Mutating a minibinder against an Enterobacteriaceae glycosyl transferase

The target is a family 2 glycosyl transferase from Enterobacteriaceae.

Target sequence: MHKVNYAANFPLWQSPQLSLRCNLQWRSFAKVAVLFNAQDKALLGAQCAALSQAGISAEQLWPVARASGSDGRLAELQTQCMVLSEAQRQGWNNVLLFDADFQLVQDERVFAQANRIFASLNRLDWHALLLGGHYQHSSPLLTLPGIARVHHAVSAAAYAVNASYYPVLLNAYHRAIEHAASLNDIWPLLMGKHCWLAVNPGLVSWRDNSPKPFPTCRPAGRERSFRFA

Starting binder sequence: MSELDKQIVDRIFGLLAMAELYLQQNDSKKARKTYKKILKIIRKNKNAFKDKKERKKYTKLLKQMKKENPEMANIIDSILKALKKMEKEQ

In silico complex, binder last:
Amino acid sequence: MHKVNYAANFPLWQSPQLSLRCNLQWRSFAKVAVLFNAQDKALLGAQCAALSQAGISAEQLWPVARASGSDGRLAELQTQCMVLSEAQRQGWNNVLLFDADFQLVQDERVFAQANRIFASLNRLDWHALLLGGHYQHSSPLLTLPGIARVHHAVSAAAYAVNASYYPVLLNAYHRAIEHAASLNDIWPLLMGKHCWLAVNPGLVSWRDNSPKPFPTCRPAGRERSFRFA
Amino acid sequence: MSELDKQIVDRIFGLLAMAELYLQQNDSKKARKTYKKILKIIRKNKNAFKDKKERKKYTKLLKQMKKENPEMANIIDSILKALKKMEKEQ
Repeated sequence: MHKVNYAANFPLWQSPQLSLRCNLQWRSFAKVAVLFNAQDKALLGAQCAALSQAGISAEQLWPVARASGSDGRLAELQTQCMVLSEAQRQGWNNVLLFDADFQLVQDERVFAQANRIFASLNRLDWHALLLGGHYQHSSPLLTLPGIARVHHAVSAAAYAVNASYYPVLLNAYHRAIEHAASLNDIWPLLMGKHCWLAVNPGLVSWRDNSPKPFPTCRPAGRERSFRFA
Repeated sequence: MSELDKQIVDRIFGLLAMAELYLQQNDSKKARKTYKKILKIIRKNKNAFKDKKERKKYTKLLKQMKKENPEMANIIDSILKALKKMEKEQ
């Protein structure tokens, strides 16, 4: 069975200057999913080229079309479940998920600290690692500068999941589907129970620097459900 | 420093980070268990902490953790005492 080389289907990543690859070791992540809206293939192509330029290999890279449907909450949960289910089935040591609307930080000082963090992850029983976003409540570690324990966050432009956490996170997402809850509802509960970390300063943001909360289905026509504390 | 000694120092670093994470989750029971494991490893592997630079680094970190987490003072003090005993044996 052949593995499809998604990098070969997006010619933009054939030519970029790759001077920044040497400064950030993305190969610590076994697989890198890029969650995109199926109607926006031009964005996907540009973003896969950016990740390749940053040093993510074609074998790591995995474009994932988001599930469709009128219920954005359910579609997002189904997409996340599909990624985590495949990661568990394949036995990957971890999986990194990007929102396709990401922007990579270009700061060598941030990269040097991040590389020390990535090298240290093997020594920790971590469950989830946020690479960028808006954290309502976090506590920096004394033992590992540049890492914080996340107590409250409701979204991230990119996050990674350790293999030990696939079943727990999948079960939480399946229960959210069953109980009409959103990712916004369940992330803070999981952060209170489990080891959710964040890099600080962040490595990834959204392209317009506006936080993108996970979709909810309630209330229809009211925008306040996208706000967070 | 031997490769085995490096592995022991790296393991202690990971356990110290995990203890800090447990304290931030308010899991004093798991944090105390982790500090006890650190003490046991240090007592069994005295050669790994013969390097003065490593002992000083961990002593400074443990003193700050004690200051921020006084409920762990007794077990942290036991670890500090074990490290200081190795200093005297040089």

All structures and binding effects described here are predicted by computation, and none was measured in an experiment.

Binder E20, on helix 1, lies against target L141 and L142 and hydrogen-bonds to T143 and the backbone of L142 and T143. Binder Q24 touches target S139 and R149 and bonds to the P140 backbone, while binder L61, on helix 3, rests on target L142 and T143. What do E20L, Q24R and L61Y do together?

Result: The mutant scores far below the start, which remains the working design. It cannot be placed reliably on the target. Leucine cannot make the glutamate's hydrogen bonds, but any of the three mutations could be responsible.

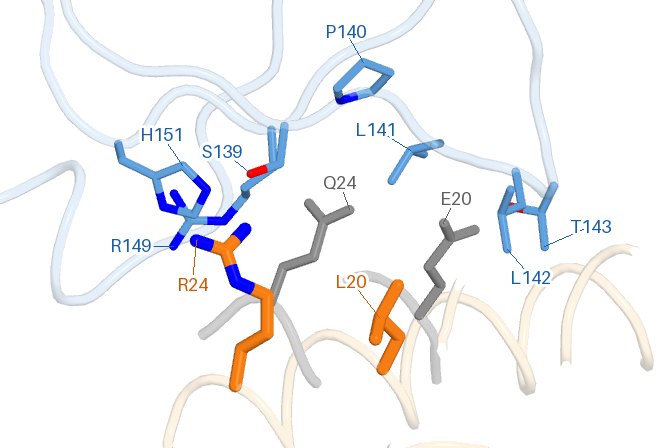
E20L and Q24R overlaid on the earlier pose near target P140, L142, T143 and R149, with old side chains gray, new ones orange and target residues blue. Each close-up shows one of several predicted models, with close polar atoms joined by dashes; only those that persist from model to model count as bonds in the text.

Binder F13, on helix 1, touches target R123 and T143, and binder L61 meets target L142 and T143. How does F13R with L61T compare?

Result: It scores about level with the working design and is not adopted. Binder R13 reaches target L144, and T61 keeps the leucine's partners. Binder L16 gains contact with target T143, but target R123 loses its salt bridge to binder D10 and has the positive binder R11 nearby. These shifts may offset one another.

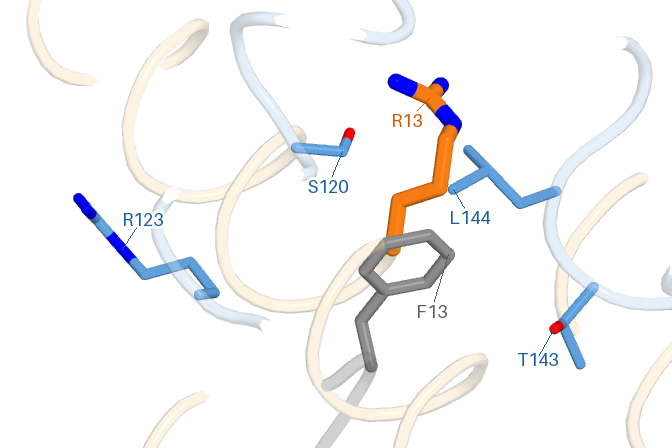
F13R beside target S120, R123, T143 and L144.

What happens when E20A alone shortens the binder side chain that bonds to the target loop at L142 and T143?

Result: The predicted loss is large, and no dependable binding arrangement emerges. This isolates E20 and suggests that its hydrogen bonds hold the binder in position.

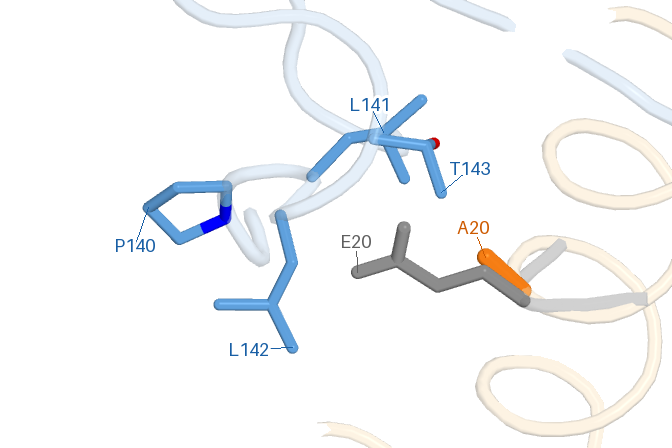
E20A overlaid on the earlier pose beside target P140 through T143.

Binder D10, on helix 1, forms a salt bridge with target R123, and binder E20 bonds to the target loop. What follows from D10E with E20M?

Result: The modelled interaction gets much weaker, leaving the binder's position uncertain. D10E preserves the charge, so the likelier cause is methionine's inability to replace the carboxylate at position 20.

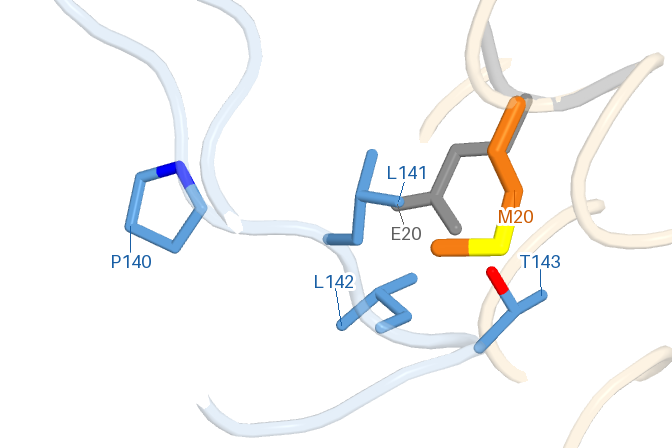
E20M overlaid on the earlier pose beside target L141, L142 and T143.

Binder A17, on helix 1, only grazes target L124 and T143. What does A17V do?

Result: It gives a predicted gain and enters the working design. Valine sits against both target residues, probably because its branched, nonpolar side chain fills space that alanine leaves open.

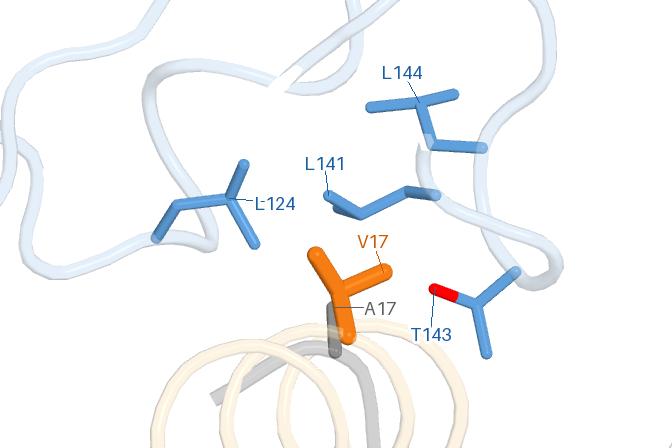
A17V among target L124, L141, T143 and L144.

Binder E20 bonds to target L142 and T143, and binder M65, on helix 3, also touches T143. How does E20D with M65A fare?

Result: The mutant scores far below the working design and has no trustworthy placement. Aspartate keeps the charge but may be too short to reach the loop, although trimming M65 could also contribute.

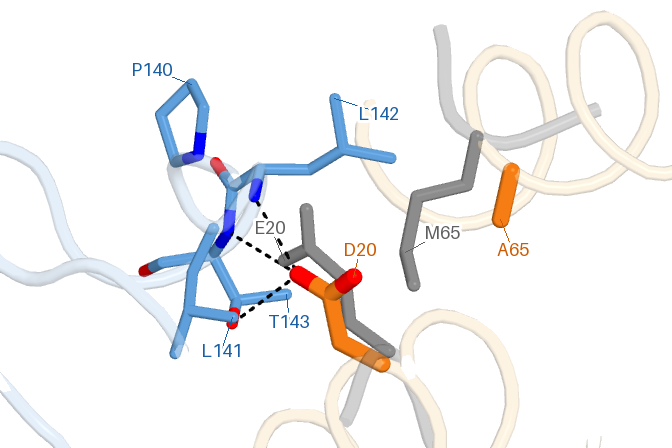
E20D and M65A near target L141, L142 and T143.

Binder F13 now rests on target T143 and L144. Binder Q25, on helix 1, touches target R149, and binder Q64, on helix 3, touches target L142. What is the effect of F13L, Q25W and Q64Y?

Result: The modelled interaction gets weaker. W25 adds target K193 and H194 to its neighbours and Y64 stays on L142, but binder L13 only brushes T143 and binder D10 loses its salt bridge. Those losses may outweigh the tryptophan's added reach.

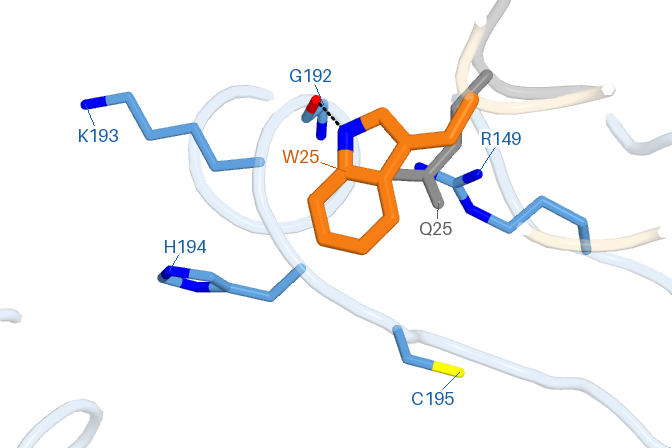
Q25W beside target R149, K193, H194 and C195.

Binder V17 contacts target L124 and T143, while binder Q24 now bonds to the backbone of target S139 and P140 and touches R149. What comes of V17A with Q24E?

Result: This is a predicted loss. A17 meets target L124 and L144, and E24 touches R149 but makes neither backbone bond. Other contacts shift, and binder D10 loses its salt bridge. Undoing A17V probably costs something, and glutamate lacks the amide that lets glutamine donate hydrogen bonds.

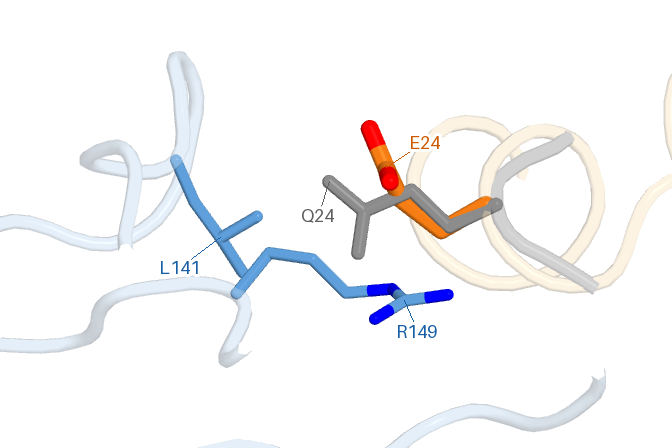
Q24E near target L141 and R149, with the old binder overlaid on the new pose.

Binder Q25 lies against R149, on a target strand. What does Q25K change?

Result: The mutant scores below the working design. K25 leaves R149 and bonds to the backbone of target K193, plausibly because the arginine repels another positive charge.

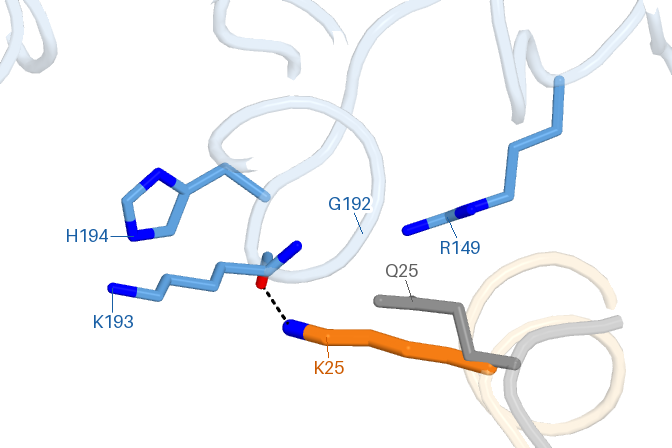
Q25K beside target R149, G192, K193 and H194.

Binder D10 pairs with target R123, and binder Q25 touches target R149. How do D10A and Q25D perform together?

Result: The modelled interaction gets stronger, and both mutations join the working design. A10 still touches R123 without the salt bridge, while D25 forms one with R149. The new charge pair is the likely benefit, in line with the loss from lysine here, though neither mutation is tested alone.

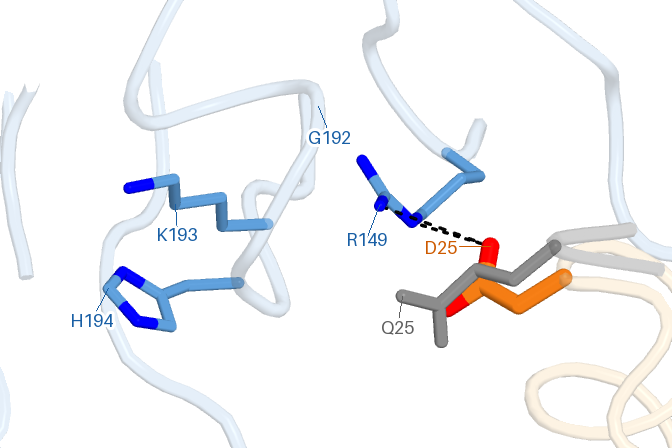
Q25D beside target R149, G192, K193 and H194.

Binder F13 covers target T143 and L144, and binder L61 covers target L142 and T143. What happens with F13M and L61N?

Result: A large predicted loss follows. M13 hardly reaches T143, and although N61 hydrogen-bonds to that residue, binder E20 and M65 no longer fit closely against it. One polar bond seems a poor substitute for snug packing around this loop.

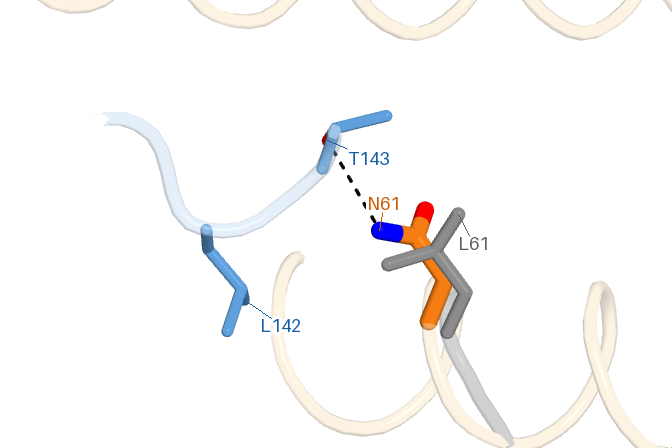
L61N beside target L142 and T143.

Binder R11, on helix 1, makes only glancing contact with target R123, and binder D25 pairs with target R149. Where does R11W with D25Q land?

Result: It scores far below the working design. W11 remains marginal to R123, and Q25 touches R149 without a salt bridge. Losing that charge pair probably matters, but the tryptophan's share cannot be separated.

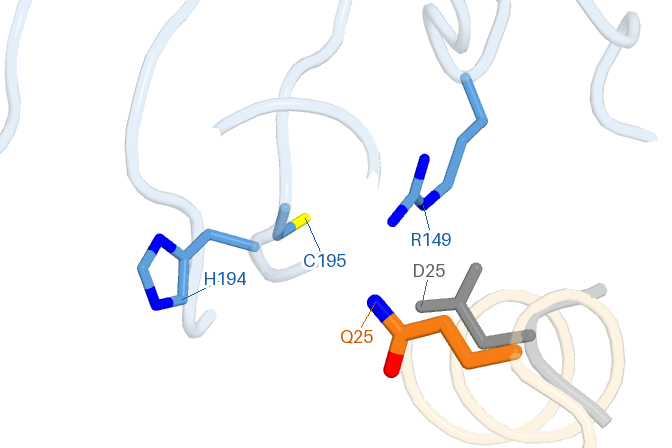
D25Q near target R149, H194 and C195.

Binder A10 touches target R123, binder F13 meets target T143 and L144, and binder E20 bonds to the same loop. What do A10K, F13P and E20W produce?

Result: The modelled interaction gets much weaker, with no reliable placement. Each mutation is suspect: lysine brings a positive charge toward R123, proline tends to break a helix, and tryptophan removes the carboxylate.

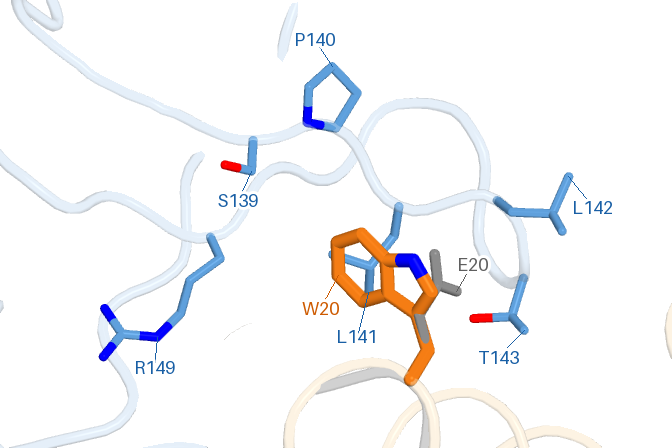
E20W overlaid on the earlier pose near target S139 through T143 and R149.

Binder L16, on helix 1, skims target T143, while binder L61 rests on target L142 and T143. How does L16K with L61M turn out?

Result: The predicted loss is large, and the binding arrangement is too uncertain for contacts to explain it. A charge near the packed loop might be costly, but methionine could also fit poorly.

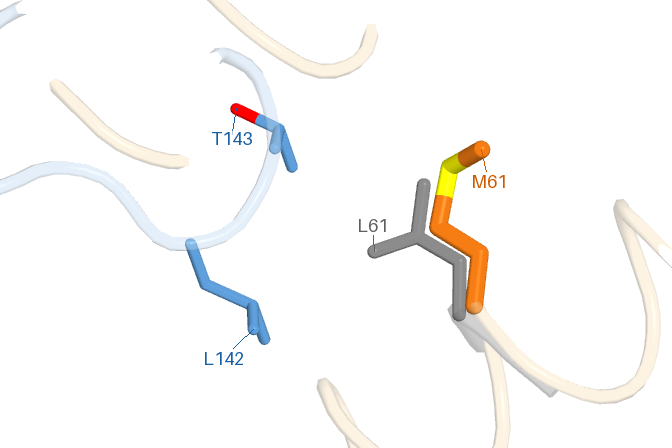
L61M overlaid on the earlier pose beside target L142 and T143.

Binder E20 lies along target L141, L142 and T143, bonding to the latter two. What does E20F do on its own?

Result: The mutant scores far below the working design. The binder adopts a different pose, with F20 against the target's F10 and W13. Despite the loop's leucines, a hydrophobic ring apparently cannot stand in for the hydrogen bonds.

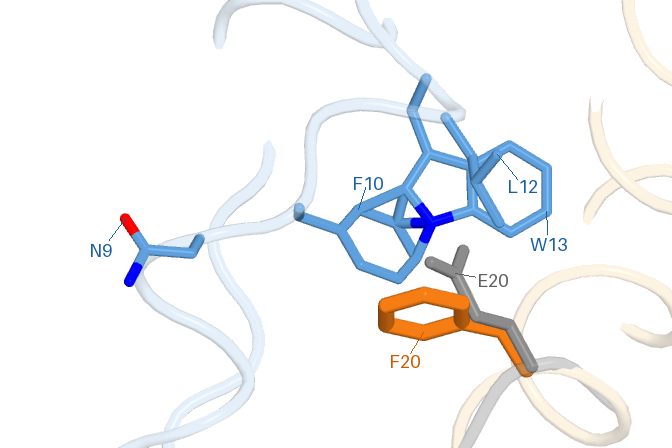
E20F near target N9, F10, L12 and W13, with the old binder overlaid on the new pose.

Binder Q7, on helix 1, and D77, on helix 4, have no consistent target contact, and binder G14, on helix 1, scarcely reaches target R123 and L124. What is the effect of Q7E, G14A and D77N?

Result: The mutant scores above the working design and replaces it. E7 forms a salt bridge with R123, A14 nestles against R123 and L124, and N77 still has no regular partner. The charge pair, the added packing and alanine's preference for helices could all help, but no mutant separates them.

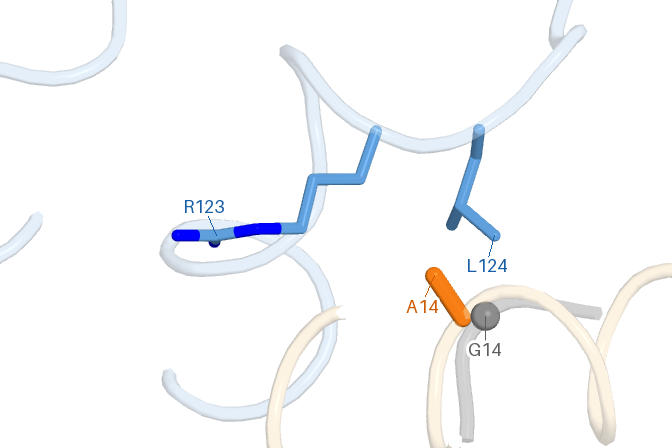
G14A beside target R123 and L124.

The best design overall carries Q7E, D10A, G14A, A17V, Q25D and D77N. It scores far above the start, and its interface is predicted with confidence.

Final binder sequence: MSELDKEIVARIFALLVMAELYLQDNDSKKARKTYKKILKIIRKNKNAFKDKKERKKYTKLLKQMKKENPEMANIINSILKALKKMEKEQ

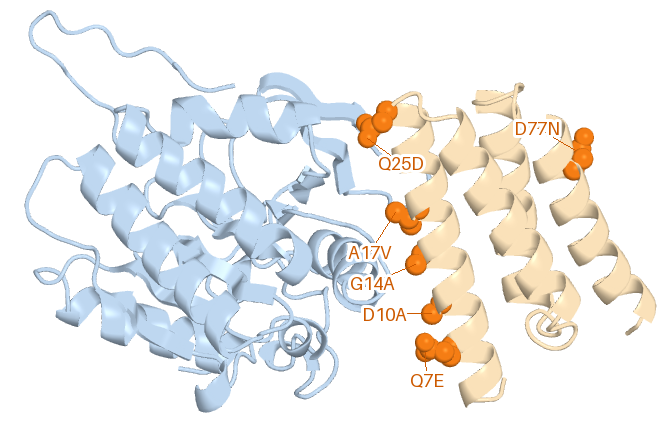
The whole final complex, with the target pale blue, the binder pale orange and side chains that differ from the start as orange spheres.

Against this target, the predictions most clearly favor glutamate at binder position 20, hydrogen-bonded to the target loop at L142 and T143. Binder F13, L61 and M65 pack around that loop, although F13R with L61T is tolerated. Small nonpolar side chains, valine at binder position 17 and possibly alanine at 14, suit target L124, while binder M18 and L21 extend the contact surface.

The predictions also favor acidic binder residues facing the target's arginines, D25 at R149 and E7 at R123, and a hydrogen-bond donor such as binder Q24 at the target P140 backbone, though this support comes from combined mutations. They argue against replacing E20 or putting a positive charge at position 25 and, less directly, against loosening the packing around target T143.